The target is a Bacteroidota protein annotated as asparagine synthetase B, possibly a single domain of it. The site consists mostly of loops, including Lys20 and Ser21, the stretch from Trp60 to Lys66, and another from Asp109 to Tyr114.

Target sequence: MKTKALLLLMLVTFIGYGQKSPAETAEGTVDGVHITIDYGSPRVNGRTIYGNLVPYGKIWRAGANKNTTIKFDKEVSIEGKKIPAGKYGFFIIPNENGSWTAIFNKKNDGWGAYDYKESDDALRLDVEAHNTDENKEELMFKVTEDAIKFAWADKYLKLKLK

The binder is a nanobody, numbered sequentially rather than by an antibody scheme.

Starting sequence: QVQLVESGGGLVQPGGSLRLSCAASGFTFSDYYMTWVRQAPGKGPEWIAVISDEGKIKRTDSTKGRFTISRDNAKNTLYLQMTSLKPEDTALYYCAKLGEVVLEIEYRGPGTQVTVSS

Backbone model:
Amino acid sequence: MKTKALLLLMLVTFIGYGQKSPAETAEGTVDGVHITIDYGSPRVNGRTIYGNLVPYGKIWRAGANKNTTIKFDKEVSIEGKKIPAGKYGFFIIPNENGSWTAIFNKKNDGWGAYDYKESDDALRLDVEAHNTDENKEELMFKVTEDAIKFAWADKYLKLKLK
Amino acid sequence: QVQLVESGGGLVQPGGSLRLSCAASGFTFSDYYMTWVRQAPGKGPEWIAVISDEGKIKRTDSTKGRFTISRDNAKNTLYLQMTSLKPEDTALYYCAKLGEVVLEIEYRGPGTQVTVSS
């Protein structure tokens, strides 16, 4: 038991050491629109996220390292507002009041706070931030049959596409 | 412990060139974005250039392409190649490590002085 547990711990730690915030891709199709989300997936790693590592009221690229991008191969409606086909930089402004801002920015190859400009926004949405049932250690995007979901730590967002 | 140690500064005539180096230790260098920032006496810090973990770069427009950031992950070293130097480039130049979640400076070195004078 102890020898097997030590070997398992060493194997788990080796698997985790090579990537701190791995690059991930989420994709799916909603009403014939193909959606591709490329992002870095940070871990909570014992940190306090919202209001500490990720300040309230400030633009955040909703990921790690590279900008998060969301690509639509056709025009799509998000929370009742249309956005053209294209590849967008995706950002979030967390808010203590629970009404967060989700942002689709025309500059998809930007450097987060270094070159973000509100004048490049294609769409800004106020969305409710919900509490997760359990800590979401890994930041994740999902494309469901009717939404884009974002979850990390103790919060998730759901951007309805219909 | 994170350590960043800049070198390669000095006195140079206008039109000259310098290559700054930054030796990094105490973290997995290849996993992080790195940046150069300068500060002239009596002025606030000025961002110069940033390089991603994969080697993509962005430079400030104010240096008009005269400065190029690069990295050698095998040597844990960040570089700034400076050319066509002008007196207004006189500053203390800092190497800095950015955070992976929020691209803000987490650690910076003590800096290396660049002085451009006739």

All structures and outcomes here are computed, not measured. Each candidate is built from and compared with the incumbent, the best design so far.

The first candidate changes valine 102 to threonine in CDR3, where valine rests against the target's Val54. It ranks higher and becomes the incumbent. Threonine only grazes the target's Leu53 and Trp60, so contacts do not explain the gain, though a polar group of similar size may suit this spot better.

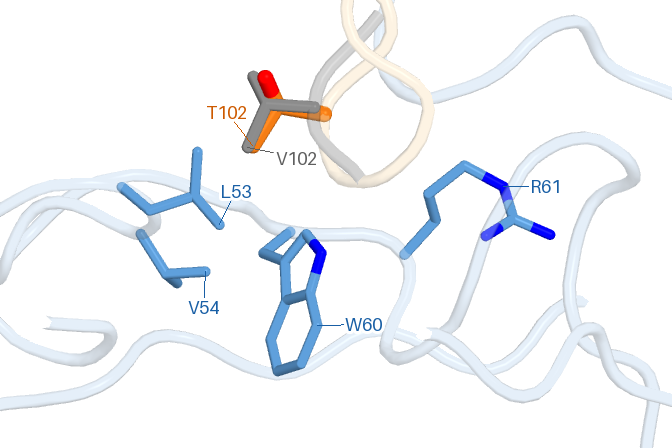
Valine 102 (gray) to threonine (orange), with target residues Leu53, Val54, Trp60 and Arg61 in blue. Throughout, dashed lines are the polar contacts of just the one model drawn; the text counts only contacts that most of the models share.

Next comes lysine 58 to tyrosine in CDR2. The lysine lies against the target's Trp111 and forms a salt bridge with its Asp115. Computed binding goes up, and the mutation is kept. Tyrosine packs against the target's Gly110 and Trp111, suggesting that a flat ring on this loop is worth more than the charge pair.

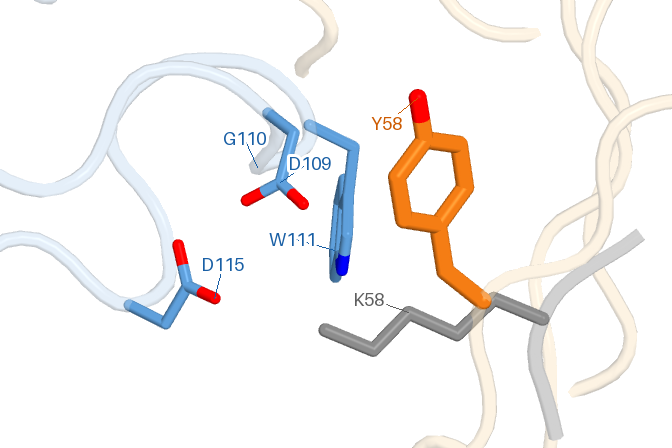
Lysine 58 to tyrosine, beside target Gly110, Trp111 and Asp115.

Aspartate 31 to isoleucine, aspartate 53 to serine and tyrosine 58 to arginine come together. Both aspartates brush the target's Asn65, while the tyrosine covers its Gly110 and Trp111. The candidate ranks lower. Ile31 meets the target's Lys20, Ser53 makes no lasting contact, and Arg58 behaves like the earlier lysine. Losing the ring is a plausible cause, although it is not isolated.

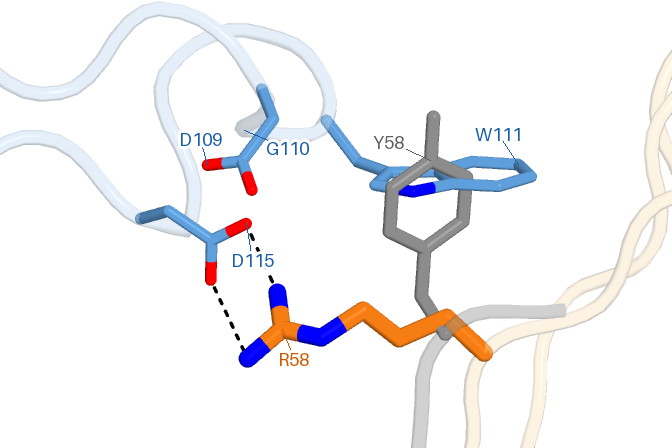
Tyrosine 58 to arginine, near target Gly110, Trp111 and Asp115.

Another candidate combines isoleucine 57 to threonine, glutamate 100 to glutamine and glutamate 104 to glycine. Ile57 has no stable partner, while Glu100 and Glu104 form salt bridges with the target's Arg47 and Lys58, respectively. The calculation favors the set, and all three mutations carry forward. Gln100 keeps the backbone bonds to the target's Arg61 and Asn65 and adds hydrogen bonds to its Ser21. The backbones of binder Thr102 and Leu103 now bond to target Tyr114. A neutral amide and a flexible glycine may let CDR3 settle better, but no single mutation can take the credit.

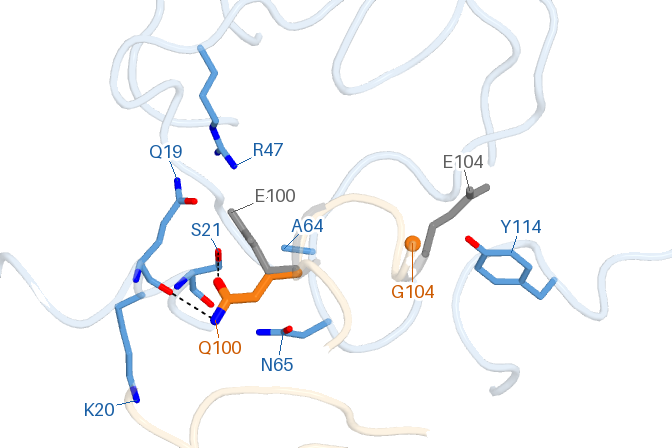
Glutamate 100 to glutamine and glutamate 104 to glycine, with target Ser21, Arg47, Asn65 and Tyr114.

Leucine 103 to glycine alters a residue that leans on the target's Trp111 and bonds through its backbone to target Tyr114. Predicted binding is much weaker. Glycine hardly reaches either residue, so the leucine probably supplies useful hydrophobic bulk and may also steady the loop.

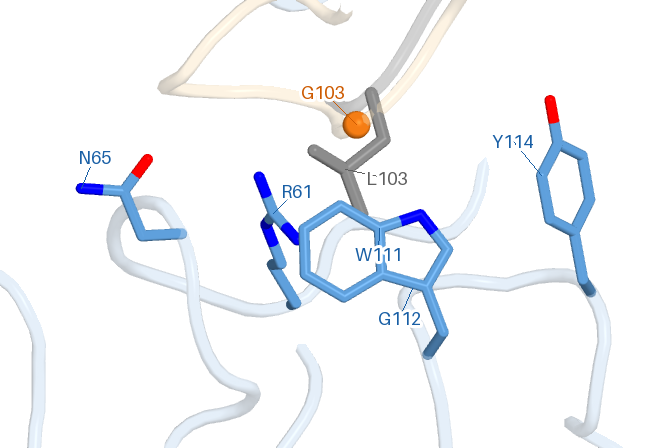
Leucine 103 to glycine, near target Arg61, Trp111 and Tyr114.

In CDR2, lysine 56 to serine replaces a side chain that holds the target's Asp109 by a salt bridge and a hydrogen bond to its backbone. Computed binding goes down. Serine appears too short to reach, and the binder's Tyr58 also loses contacts with that loop, suggesting that the two positions support each other.

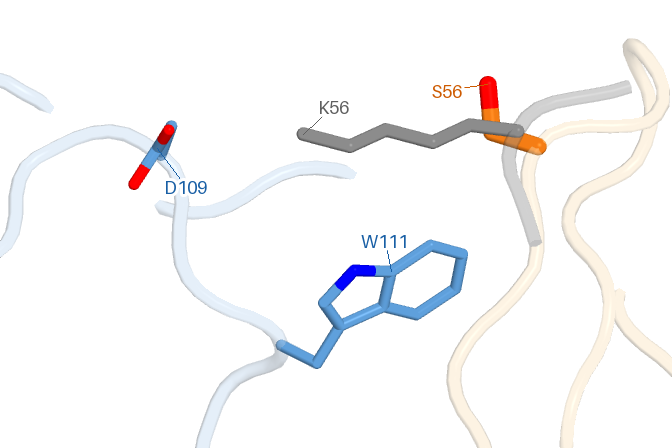
Lysine 56 to serine, with target Asp109 and Trp111.

In CDR1, the next mutation is tyrosine 33 to asparagine. The tyrosine sits against the target's Asn65 and hydrogen bonds to the backbone of its Lys66. This candidate ranks far lower. Asparagine touches target Trp111 instead, and the nanobody shifts position, probably because the short side chain cannot span the same gap.

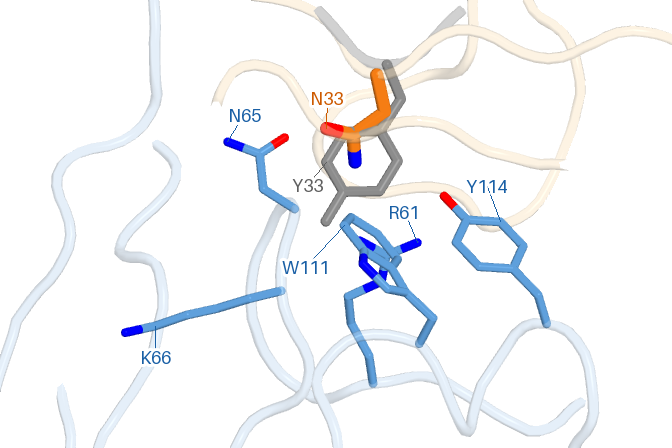
Tyrosine 33 to asparagine, beside target Asn65, Lys66 and Trp111.

Threonine 102 to isoleucine changes a residue whose backbone bonds to the target's Tyr114. The calculation strongly disfavors it. No reliable placement of the binder emerges, so there are no contacts to interpret. A larger, nonpolar side chain may fit poorly here.

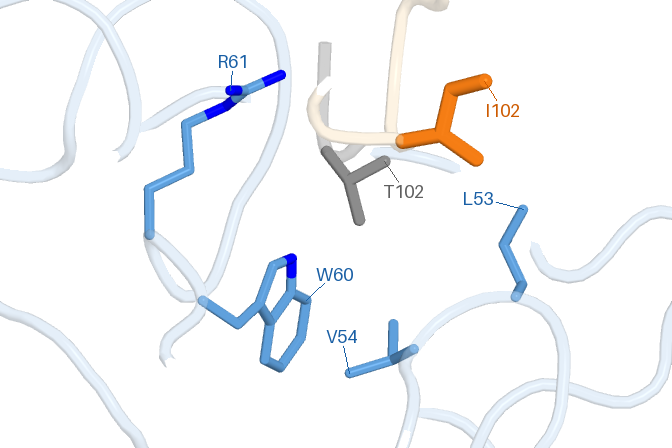
Threonine 102 to isoleucine, with target Leu53, Val54, Trp60 and Arg61.

Leucine 103 to glutamine revisits the residue that contacts the target's Trp111 and Tyr114. Computed binding drops sharply. Glutamine hydrogen bonds to the target backbone at Ile59, Arg61 and Ala113, but binder Lys56 and Tyr58 let go of target Asp109. New hydrogen bonds need not be a net gain: they may fail to repay the cost of taking an amide out of water and losing the leucine's packing.

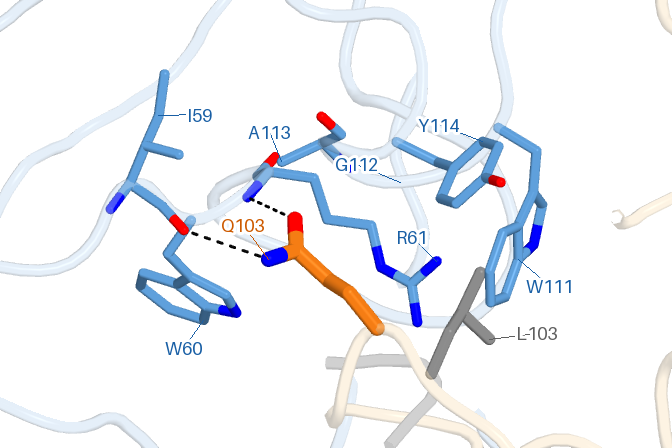
Leucine 103 to glutamine, among target Ile59, Arg61, Trp111 and Ala113.

The next candidate joins threonine 57 to isoleucine, tyrosine 58 to lysine and glutamine 100 to glutamate. Thr57 has no regular partner, Tyr58 engages target residues Asp109 to Trp111, and Gln100 bonds to target Ser21, Arg61 and Asn65. Predicted binding is far weaker. Glu100 regains the salt bridge with target Arg47, but the bonds to Ser21 and the tyrosine's hydrogen bonds disappear. Those losses probably outweigh the restored charge pair, though their shares are unknown.

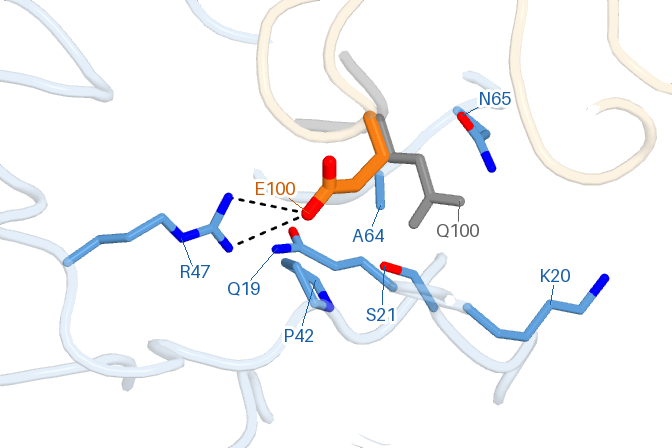
Glutamine 100 to glutamate, near target Ser21, Arg47 and Asn65.

Tyrosine 33 to histidine puts a different ring where the binder meets the target's Asn65 and Lys66. It is predicted to weaken binding greatly. Histidine bonds to Asn65 and touches target Trp111, yet misses the Lys66 backbone. As with asparagine, the likely shortfall is the reach of tyrosine's ring and hydroxyl.

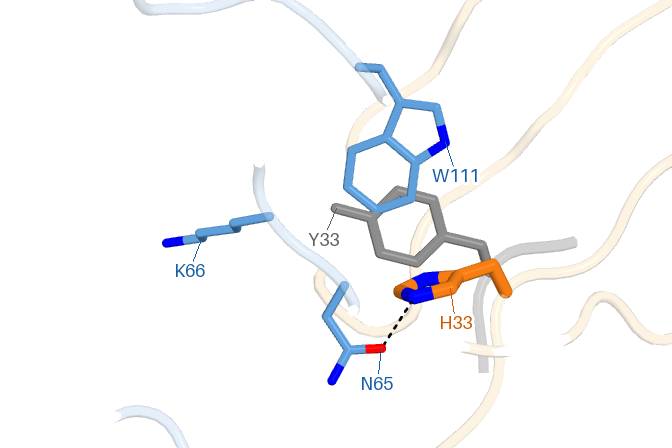
Tyrosine 33 to histidine, with target Asn65, Lys66 and Trp111.

Glutamine 100 to leucine changes the residue bonded to the target's Ser21, Arg61 and Asn65. The candidate ranks much lower, and its bound arrangement is too uncertain to read. Leucine's side chain cannot form hydrogen bonds, which may make it a poor match for this polar patch.

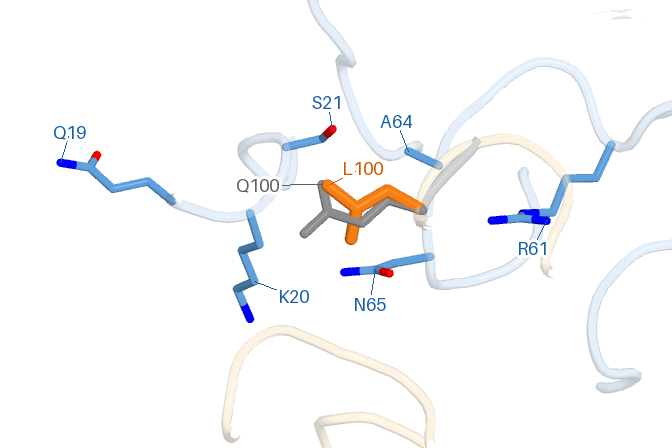
Glutamine 100 to leucine, beside target Ser21, Arg61 and Asn65.

Threonine 28 to glutamate, tyrosine 58 to glycine and leucine 98 to phenylalanine are tried together. Thr28 and Leu98 only skim the target's Tyr17 and Trp111, respectively, while Tyr58 lies along its Asp109 to Trp111. The combination is heavily disfavored by the calculation. Phe98 reaches target Tyr114, but Glu28 finds no partner and Gly58 retains almost none of the ring's contacts. The missing tyrosine is the likeliest cause, though the other mutations may contribute.

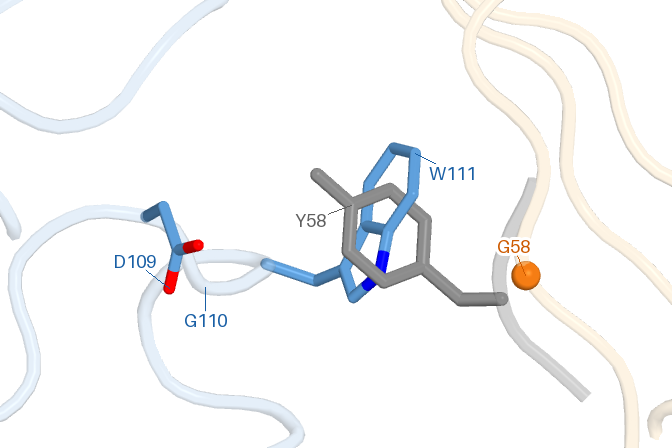
Tyrosine 58 to glycine, with target Asp109, Gly110 and Trp111.

Glycine 26 to alanine accompanies tyrosine 58 to serine and glutamine 100 to proline. Gly26 lightly touches the target's Tyr17, Tyr58 holds its Asp109 loop, and Gln100 bonds to its Ser21. Computed binding falls steeply. Ser58 still touches target Trp111 and Pro100 keeps backbone contacts, but the side-chain hydrogen bonds at both positions are gone. Either loss could account for the result.

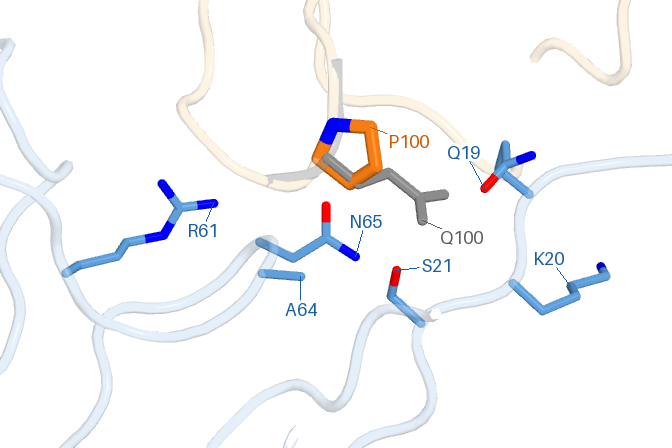
Glutamine 100 to proline, near target Ser21, Arg61 and Asn65.

Threonine 102 to leucine returns to a backbone link with the target's Tyr114. This candidate ranks far below the incumbent. Leucine packs against target Leu53, its backbone bonds to target Arg61 instead, and CDR2 loses its hold on target Asp109. Since valine and isoleucine also trail threonine, the position seems to prefer a small polar side chain.

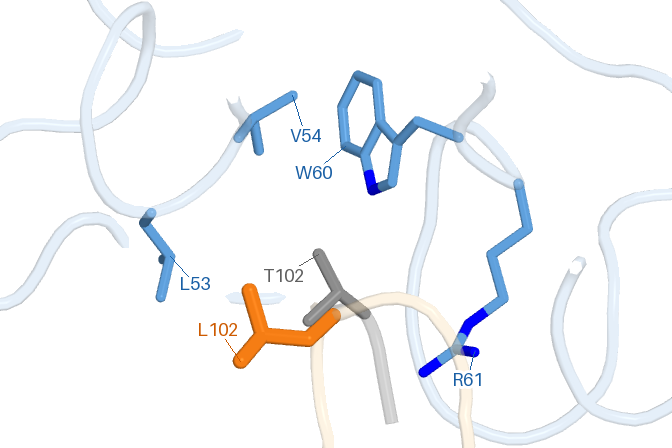
Threonine 102 to leucine, beside target Leu53, Val54, Trp60 and Arg61.

The best design overall is the fourth candidate, which carries isoleucine 57 to threonine, lysine 58 to tyrosine, glutamate 100 to glutamine, valine 102 to threonine and glutamate 104 to glycine. It ranks far higher than the start, and its interface is predicted with confidence.

Final sequence: QVQLVESGGGLVQPGGSLRLSCAASGFTFSDYYMTWVRQAPGKGPEWIAVISDEGKTYRTDSTKGRFTISRDNAKNTLYLQMTSLKPEDTALYYCAKLGQVTLGIEYRGPGTQVTVSS

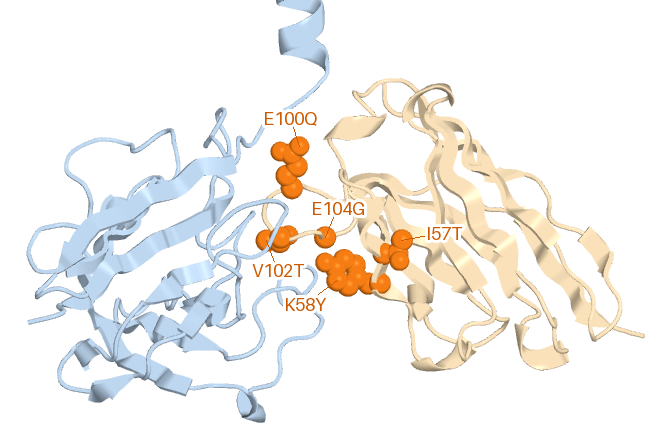
The final complex, with the target pale blue, the binder pale orange and side chains that differ from the start as orange spheres.

Against this target, the predictions favor a binder that surrounds the target's Trp111 with hydrophobic side chains and hydrogen bonds to the neighboring loops. On the binder, Trp47, Val50, Tyr58 and Leu103 provide that packing. Tyrosines at 33 and 58 each offer a ring and a hydroxyl that reaches the target backbone, while a long, positive lysine at 56 pairs with target Asp109.

In CDR3, the predictions favor a small polar threonine at 102 and a neutral amide at 100 facing target Ser21, although glutamine's gain is seen only together with Thr57 and Gly104. Val101, never mutated, nestles among the target's Pro42, Leu53, Trp60 and Trp152. The calculation disfavors shorter side chains at binder positions 33 and 56, bulky nonpolar ones at 100 and 102, glycine or glutamine at 103, and every tested combination that removes Tyr58.